# An antibody Fv against the Obg G domain

The target is the OBG-type G domain of the GTPase Obg from Wolbachia pipientis wMel.

Target sequence: SDVGIIGMPNAGKSKFLTRCSNSDTKVGDYPFTTVRPHLGMVKVDDSEVVIADIPGIITDAHLGVGLGHKFLKHIERCQILLHLIDVTHDDVVLAYSCIHNELELYNSDLVEKEEIVVLNKCDLLREAEILEKKNHLANYLNKEVLCLSINGDLQPILRLLSEKLKKSNS

Starting Fv, numbered sequentially along each chain: VH: EVQLVQSGAEVKKPGSSVKVSCKASGYRFLVSAISWVRQAPGQGLEWMGEIIIFSGRTYYAQKFQGRVTITADESTSTAYMELSSLRSEDTAVYYCARKDLIRRSILYWGQGTLVTVSS VL: NFMLTQPHSVSESPGKTVTISCTRSSGSIGKNYVQWYQQRPGSAPTTVIYRYNQRPSGVPDRFSGSIDSSSNSASLTISGLKTEDEADYYCQSQESGTRQLVFGGGTKLTVL

Predicted starting complex, target first:
Amino acid sequence: SDVGIIGMPNAGKSKFLTRCSNSDTKVGDYPFTTVRPHLGMVKVDDSEVVIADIPGIITDAHLGVGLGHKFLKHIERCQILLHLIDVTHDDVVLAYSCIHNELELYNSDLVEKEEIVVLNKCDLLREAEILEKKNHLANYLNKEVLCLSINGDLQPILRLLSEKLKKSNS
Amino acid sequence: EVQLVQSGAEVKKPGSSVKVSCKASGYRFLVSAISWVRQAPGQGLEWMGEIIIFSGRTYYAQKFQGRVTITADESTSTAYMELSSLRSEDTAVYYCARKDLIRRSILYWGQGTLVTVSS
Amino acid sequence: NFMLTQPHSVSESPGKTVTISCTRSSGSIGKNYVQWYQQRPGSAPTTVIYRYNQRPSGVPDRFSGSIDSSSNSASLTISGLKTEDEADYYCQSQESGTRQLVFGGGTKLTVL
């Protein structure tokens, strides 16, 4: 896959993938038989991008134990990570950090992988609350953080992904 | 303003234990690790271990495995390091240090706690 | 496990530039960030460089850091030396997987 979607449970990863894809085609079984990643193909400008929903990256994933470790291997194959964070979480910085701590414990190279950070479900909060959380996280990370409503326009994010993938291939 | 304030100096007898506290302020305690580093007189810096605050997960240097216990109390933003079975060689200044989980770097150090082990 | 090797001491005159090396014995210097700490006599360490070449707020821009993959080393460079820069300097990196922090042996900088 070109892009892996990461985030806490219920961050909206599966819905994001469904909205991006023009088909519900799956590219085969995941090797770990009880959970299957969803794959989608999305057209961005003149390019096609393969996006995977990476379930199971989460707290309590022990090294070499359980499903979380097995899904981390799929993250290694992605060129870019799309990190979705539910804006309604009490502490969006902690939500981000939990995922990155698991990535670092598995393979420290993963924390340096190209990443786009998006606060999702922004339609559930007032604009002032969203801006406060967005700025807080962006300042902490020293990087841009985007906002997305569950049913909002995906094109800004998809265009950014396409731009970053073109840079990575040059 | 980020601060790490440690408990005061202690004099201990061989075979006893010492527990040093490190109270943090001025940052998000949960999004950090607290590392413990000691320095014997005239010597360099030696890592002892760390605790990742949000998970409580600990990592210890092999040299101290079995003798050191690192804990944290989220409600008071305080980390603790306990070293047992003290020997004269454990005489050192003990530092806590805040490691930022996003930057993965120590940016702030406590003032140090001198522990003297003597009969 | 790996070691970080630093010169025991370096000296240089005020106004000049000094470079302190930090060589990693195994594994790539570029895979785990290098930090640099300054420790004046009787004081706690302070961070002067993190993540190879970043300065914390309040650290003068005459402090800089770099790495060299071919020699598997990191360097701390202090330009425009001042007498207040006289201190011990330690490099530090982390081992992947174990999160073990490894410090160099320290370099005593004398400003004459």
């Amino acid at each position: 896959s070109d892009v892996g979607i990461i985030g806490m449970p219920n961050a909206g990863k599966s819905k994001f993938l469904t909205r991006c894809s023009n088909s519900d085609t799956k590219v085969g079984d995941y090797p770990f038989t009880t959970v299957r990643p969803h794959l989608g193909m999305v057209k961005v400008d003149d390019s096609e991008v393969v996006i995977a929903d990476i379930p199971g990256i989460i707290t309590d994933a022990h090294l070499g134990v359980g499903l979380g470790h097995k899904f981390l291997k799929h993250i290694e194959r992605c060129q870019i990570l799309l990190h979705l964070i539910d804006v309604t979480h009490d502490d969006v910085v902690l939500a981000y950090s939990c995922i990155h701590n698991e990535l670092e414990l598995y393979n420290s190279d993963l924390v340096e992988k190209e990443e786009i950070v998006v606060l999702n479900k922004c339609d559930l909060l007032r604009e002032a609350e969203i801006l406060e959380k967005k700025n807080h996280l962006a300042n902490y990370l020293n990087k841009e953080v985007l906002c997305l409503s569950i049913n909002g326009d995906l094109q800004p994010i998809l265009r950014l992904l396409s731009e970053k993938l073109k840079k990575s291939n040059s | 303003e980020v601060q790490l304030v440690q408990s005061g100096a202690e004099v201990k007898k061989p075979g006893s234990s010492v527990k040093v506290s490190c109270k943090a302020s001025g940052y998000r305690f949960l999004v950090s690790a607290i590392s413990w580093v000691r320095q014997a007189p005239g010597q360099g810096l030696e890592w002892m271990g760390e605790i990742i605050i949000f998970s409580g997960r600990t990592y210890y240097a092999q040299k101290f495995q079995g003798r050191v216990t690192i804990t944290a109390d989220e409600s008071t933003s305080t980390a603790y390091m306990e070293l047992s079975s003290l020997r004269s060689e454990d005489t050192a200044v003990y530092y806590c240090a805040r490691k930022d989980l996003i930057r993965r770097s120590i940016l702030y150090w406590g003032q140090g706690t001198l522990v003297t082990v003597s009969s | 496990n790996f070691m970080l090797t630093q010169p025991h001491s370096v000296s240089e005159s005020p106004g000049k530039t000094v470079t302190i090396s930090c060589t990693r014995s195994s594994g790539s210097i570029g895979k785990n960030y290098v930090q640099w700490y300054q420790q004046r006599p009787g004081s706690a360490p302070t961070t002067v460089i993190y993540r190879y070449n970043q300065r914390p707020s309040g650290v003068p821009d005459r402090f800089s850091g770099s790495i060299d993959s071919s020699s598997n080393s990191a360097s701390l460079t202090i330009s425009g030396l001042k007498t207040e820069d006289e201190a011990d300097y330690y490099c530090q990196s982390q081992e992947s997987g174990t999160r073990q922090l490894v410090f160099g042996g320290g370099t005593k900088l004398t400003v004459l």

All structures and binding outcomes here are computed predictions, with no experimental measurements behind them.

## The light-chain loops and CDR-H1

Consider K to N at light-chain position 31 together with Q to R at light-chain position 94. Relative to the starting design, predicted affinity is lowered. Originally, K31 in CDR-L1 forms a salt bridge with target D109, and Q94 in CDR-L3 hydrogen-bonds to target E104. The variant cannot be placed reliably on the target, and neither mutation can be blamed alone.

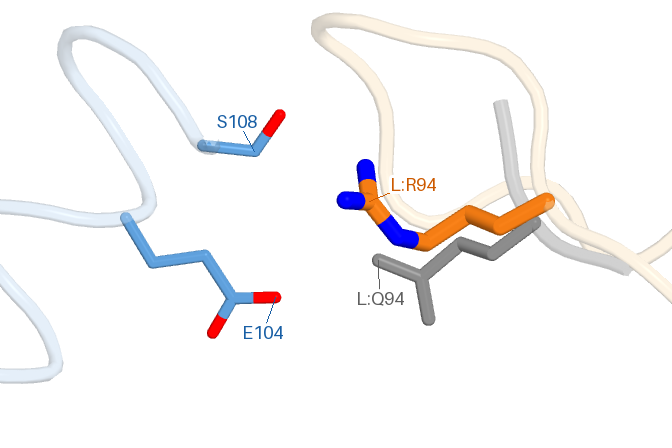
Q to R at light-chain position 94, overlaid on the earlier pose near target E104 and S108, with the old side chain gray, the new one orange and target residues blue. Dashes in these pictures mark polar contacts in a single prediction; the text goes by what most predictions agree on, which may be fewer bonds.

The variant with K to Y at light-chain position 31 is predicted to be detrimental. Its binding geometry is uncertain, but tyrosine cannot replace the salt bridge to target D109. Both variants remove this positive charge, which suggests that it is useful.

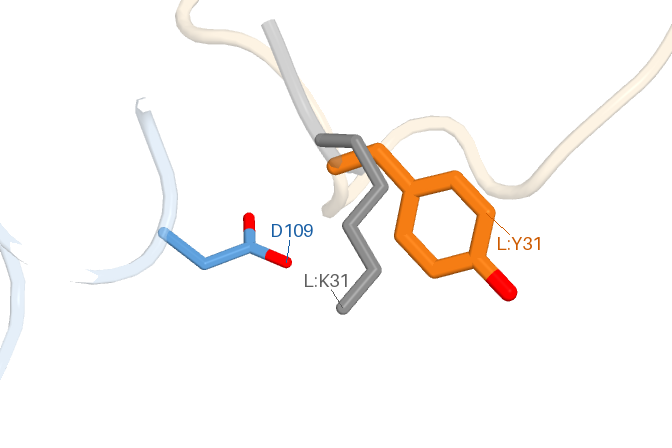
K to Y at light-chain position 31, near target D109.

There is reason to expect that R to N at heavy-chain position 28, with G to S at light-chain position 97, makes binding stronger. In CDR-H1, R28 pairs with target D91, rests against V93 and hydrogen-bonds to H136; the shorter N28 makes only a hydrogen bond to D91. Light-chain position 97 has no stable contact before or after. Heavy-chain V31 and R104 also lose their packing with target Y140 and V111, respectively. These contacts do not explain the gain, and neither mutation is tested alone. Both enter the running best.

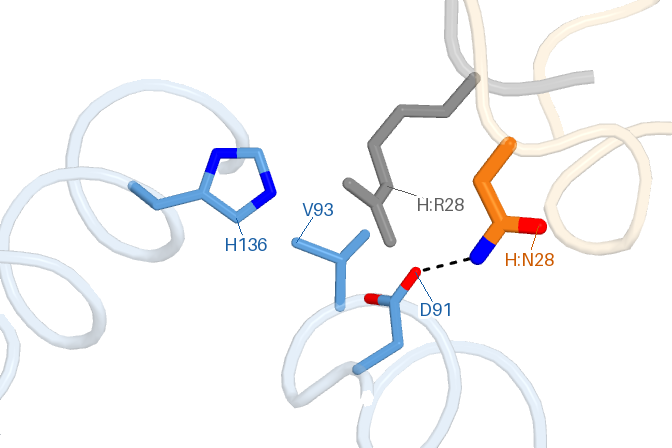
R to N at heavy-chain position 28, near target D91, V93 and H136.

## CDR-H2 and CDR-L3 along the target helix

Consider F to I at heavy-chain position 54. Relative to the running best, predicted affinity is sharply lowered. The F54 ring in CDR-H2 lies against target L94, C98 and N101, whereas the variant has no dependable bound structure. Isoleucine is also hydrophobic, so the likely problem is its shorter, branched shape.

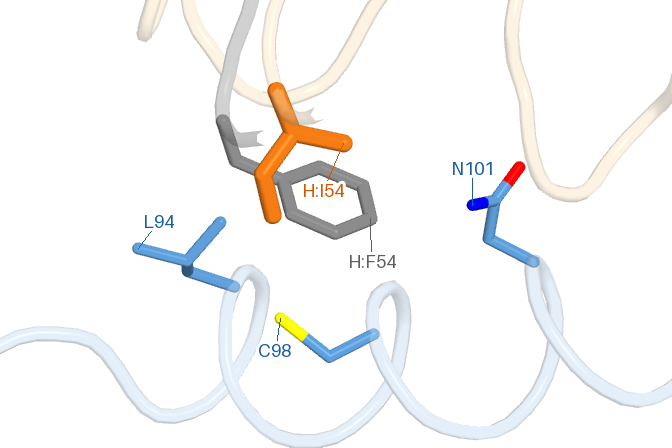
F to I at heavy-chain position 54, near target L94, C98 and N101.

For R to K at light-chain position 99, the computed verdict is inconsequential. R99 in CDR-L3 forms a salt bridge with target E104. Lysine instead hydrogen-bonds to that residue's backbone and leans on target L105, apparently an even trade. The running best keeps arginine.

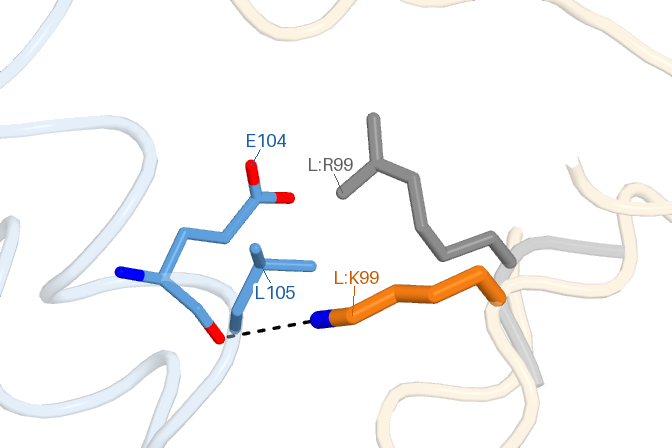
R to K at light-chain position 99, near target E104 and L105.

F to Y at heavy-chain position 54 is expected to make binding stronger. The ring gives up target L94 but stays against C98 and N101, and the residue now hydrogen-bonds to target N101 and E102. Heavy-chain I102 also gains contact with target H100. Tyrosine plausibly suits this partly polar patch because it keeps the flat ring that isoleucine lacks and adds a hydroxyl. Y54 is carried forward.

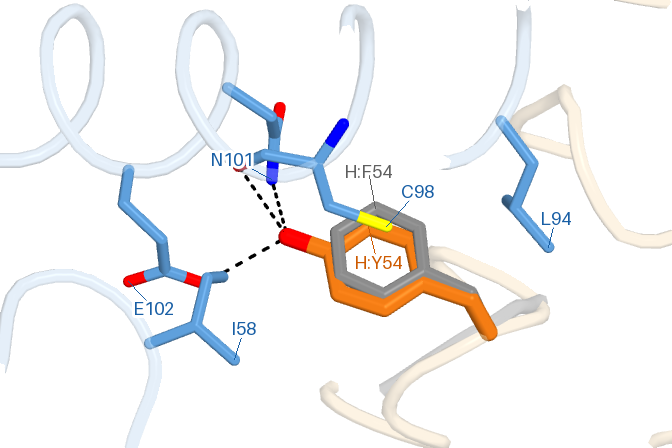
F to Y at heavy-chain position 54, near target I58, L94, C98, N101 and E102.

## Where CDR-H1 and CDR-H3 meet the target

Consider V to Y at heavy-chain position 31. Modelled affinity falls far below that of the running best. The small V31 in CDR-H1 touches target L94, and no trustworthy placement emerges for the variant. A rigid, bulky ring may be hard to fit here.

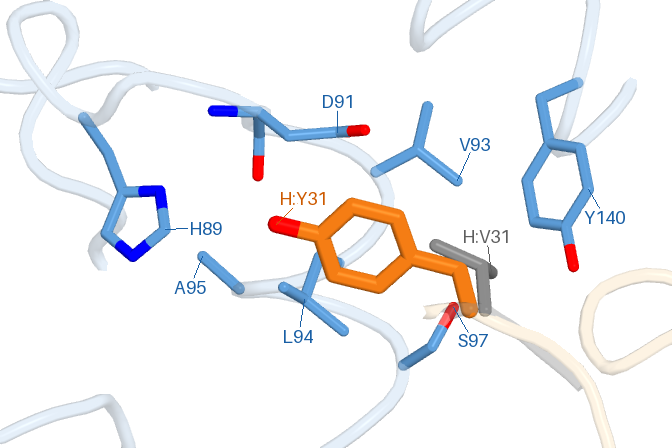
V to Y at heavy-chain position 31, overlaid on the earlier pose near target D91, V93, L94 and Y140.

The variant with L to S at heavy-chain position 101 is detrimental in the prediction. L101 in CDR-H3 sits against target S97, while serine only grazes S97 and N101. The small polar side chain probably leaves space that leucine fills, and leucine stays.

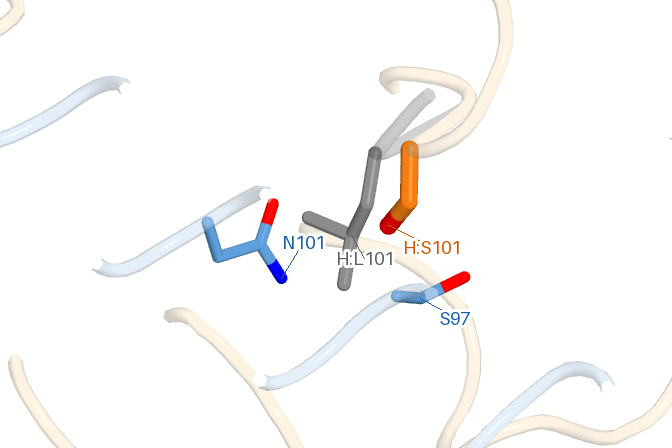
L to S at heavy-chain position 101, near target S97 and N101.

There is reason to expect that V to R at heavy-chain position 31 strengthens binding. Arginine retains valine's contact with target L94, extends over V93 and forms a salt bridge with D91. Unlike tyrosine, it is flexible, which may let it lie along the hydrophobic residues while its charged tip reaches the acid. Elsewhere, heavy-chain L101 gains target N101, and heavy-chain I102 exchanges target H100 for L141. R31 joins the running best.

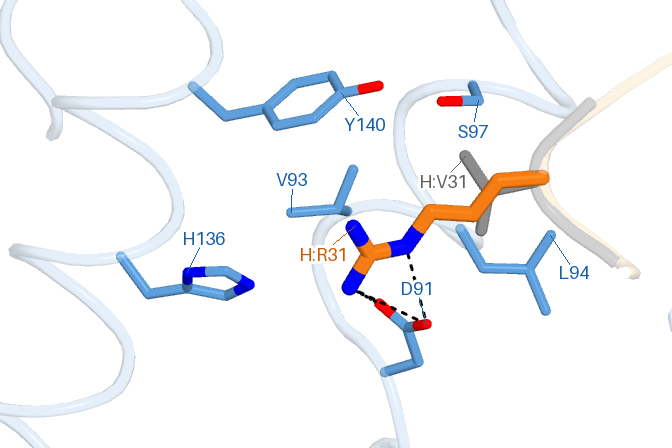
V to R at heavy-chain position 31, near target D91, V93 and L94.

Consider I to D at heavy-chain position 102. Predicted affinity is greatly lowered. I102 in CDR-H3 nestles among target Y96, S97, Y140 and L141. Aspartate touches and hydrogen-bonds to S97 and Y140 but loses Y96 and L141, and heavy-chain L101 parts from target N101. The new bonds probably cannot repay the cost of burying a charge in a largely hydrophobic site.

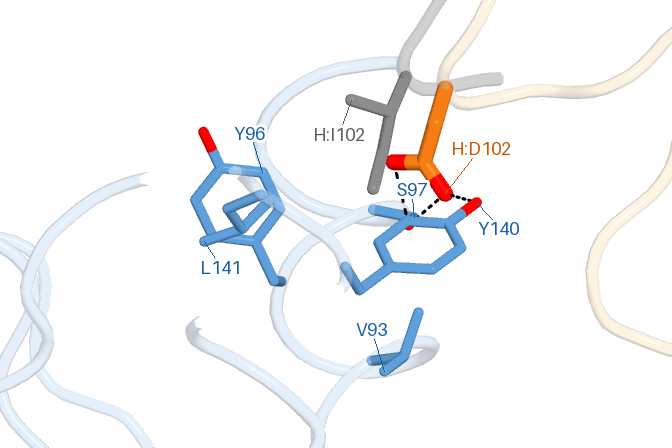
I to D at heavy-chain position 102, near target Y96, S97, Y140 and L141.

## Across CDR-H2 and CDR-H3

For R to L at heavy-chain position 57, the computed verdict is strongly detrimental. In the running best, R57 in CDR-H2 forms a salt bridge with target E102 and a hydrogen bond to the backbone of target G64. Leucine's side chain can make neither and finds no lasting contact. The salt bridge from heavy-chain R104 to target E112 also disappears, suggesting that the disturbance spreads.

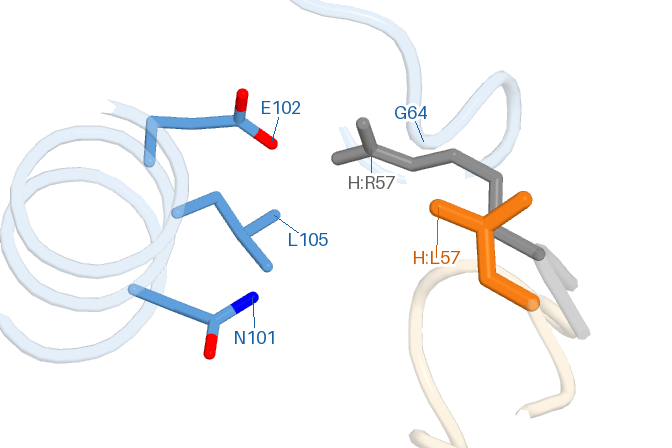
R to L at heavy-chain position 57, near target G64 and E102.

I to V at heavy-chain position 102 is expected to make binding stronger. Valine keeps target Y96, S97 and Y140, and touches H100 in place of L141. Heavy-chain D100 gains contact with target Y140, while heavy-chain R104 loses target V111. A slightly smaller side chain that remains nonpolar, unlike aspartate, may let the loop settle more comfortably. V102 is carried forward.

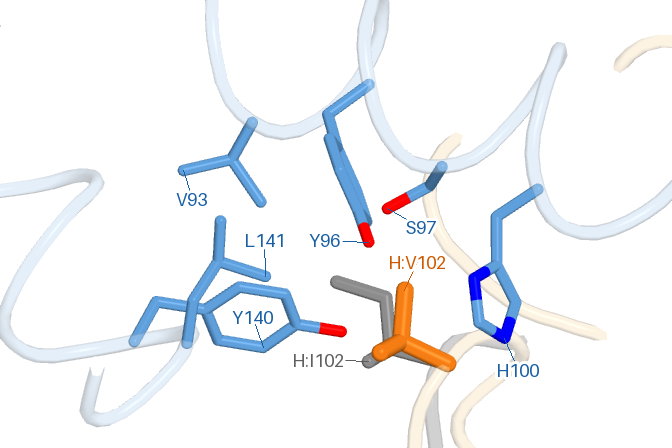
I to V at heavy-chain position 102, near target Y96, S97, H100, Y140 and L141.

Consider Y to R at heavy-chain position 54 with L to S at heavy-chain position 101. Relative to the running best, predicted affinity is much lower. Beforehand, Y54 lies against target C98 and N101 and hydrogen-bonds to N101, E102 and the C98 backbone, while L101 touches target N101. The variant gives no reliable complex. Earlier results make both the lost ring and the lost leucine plausible causes, but their shares cannot be separated.

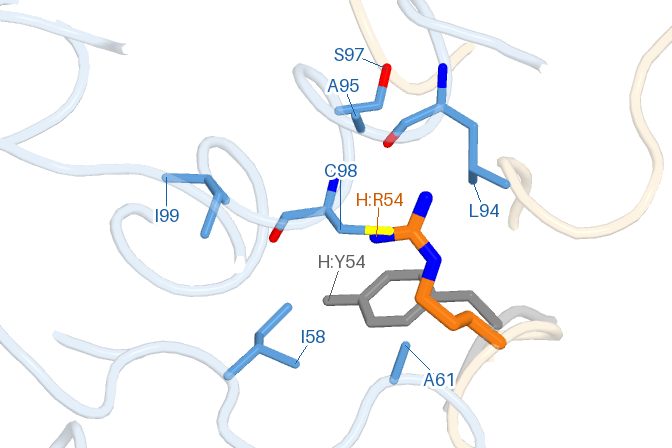
Y to R at heavy-chain position 54, overlaid on the earlier pose near target I58, L94, S97 and C98.

The variant combining V to A at heavy-chain position 102 and R to E at heavy-chain position 104 is predicted to be severely detrimental. In the running best, V102 contacts target Y96, S97, H100 and Y140, and R104 forms salt bridges with target E104 and E112. The new contacts cannot be modelled with confidence. Alanine may underfill its site and glutamate may repel the target's acids; either or both could be responsible.

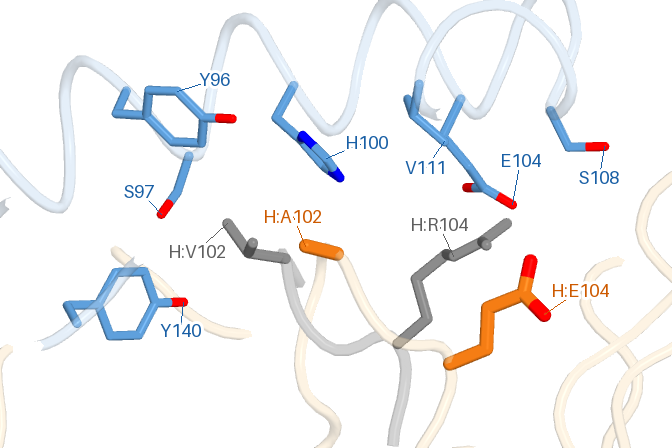
V to A at heavy-chain position 102 and R to E at heavy-chain position 104, overlaid on the earlier pose near target Y96, H100, E104 and Y140.

## The interface as a whole

The best design carries heavy-chain N28, R31, Y54 and V102, plus light-chain S97. It is predicted to bind far better than the starting Fv, and its interface is modelled with confidence.

Final sequence: VH: EVQLVQSGAEVKKPGSSVKVSCKASGYNFLRSAISWVRQAPGQGLEWMGEIIIYSGRTYYAQKFQGRVTITADESTSTAYMELSSLRSEDTAVYYCARKDLVRRSILYWGQGTLVTVSS VL: NFMLTQPHSVSESPGKTVTISCTRSSGSIGKNYVQWYQQRPGSAPTTVIYRYNQRPSGVPDRFSGSIDSSSNSASLTISGLKTEDEADYYCQSQESSTRQLVFGGGTKLTVL

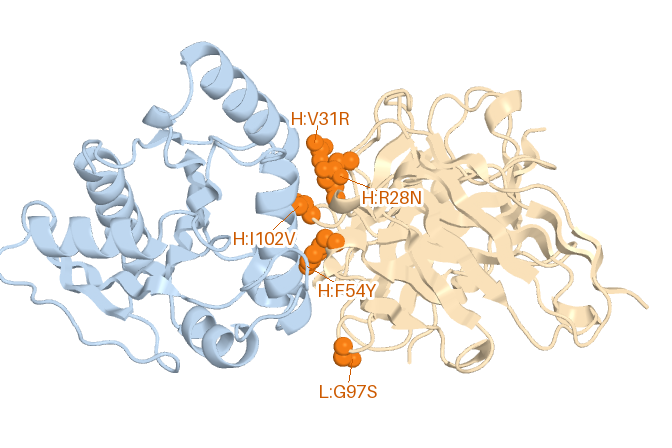
The final complex, with the target pale blue, the binder pale orange and side chains that differ from the start as orange spheres.

The predictions favor a binder that fits closely along the target helix around S97 and N101. Heavy-chain position 54 prefers an aromatic ring, best supplied by tyrosine with its added hydrogen bonding. Heavy-chain position 102 prefers a compact hydrophobic residue beside target Y96 and Y140, with valine ahead of isoleucine, and heavy-chain position 101 prefers leucine to serine.

Around this center, the predictions favor positive charges facing the target's acids: heavy-chain R31 at target D91, and heavy-chain R104 at target E104 and E112. Light-chain position 99 accepts arginine or lysine. Heavy-chain R57 and light-chain K31 also appear worth keeping, although their salt bridges are not among the final model's contacts.

The changes to avoid, by these predictions, are removing the ring at heavy-chain position 54, placing tyrosine at heavy-chain position 31, burying an acid at heavy-chain position 102, and shrinking that residue to alanine while reversing the charge at heavy-chain position 104.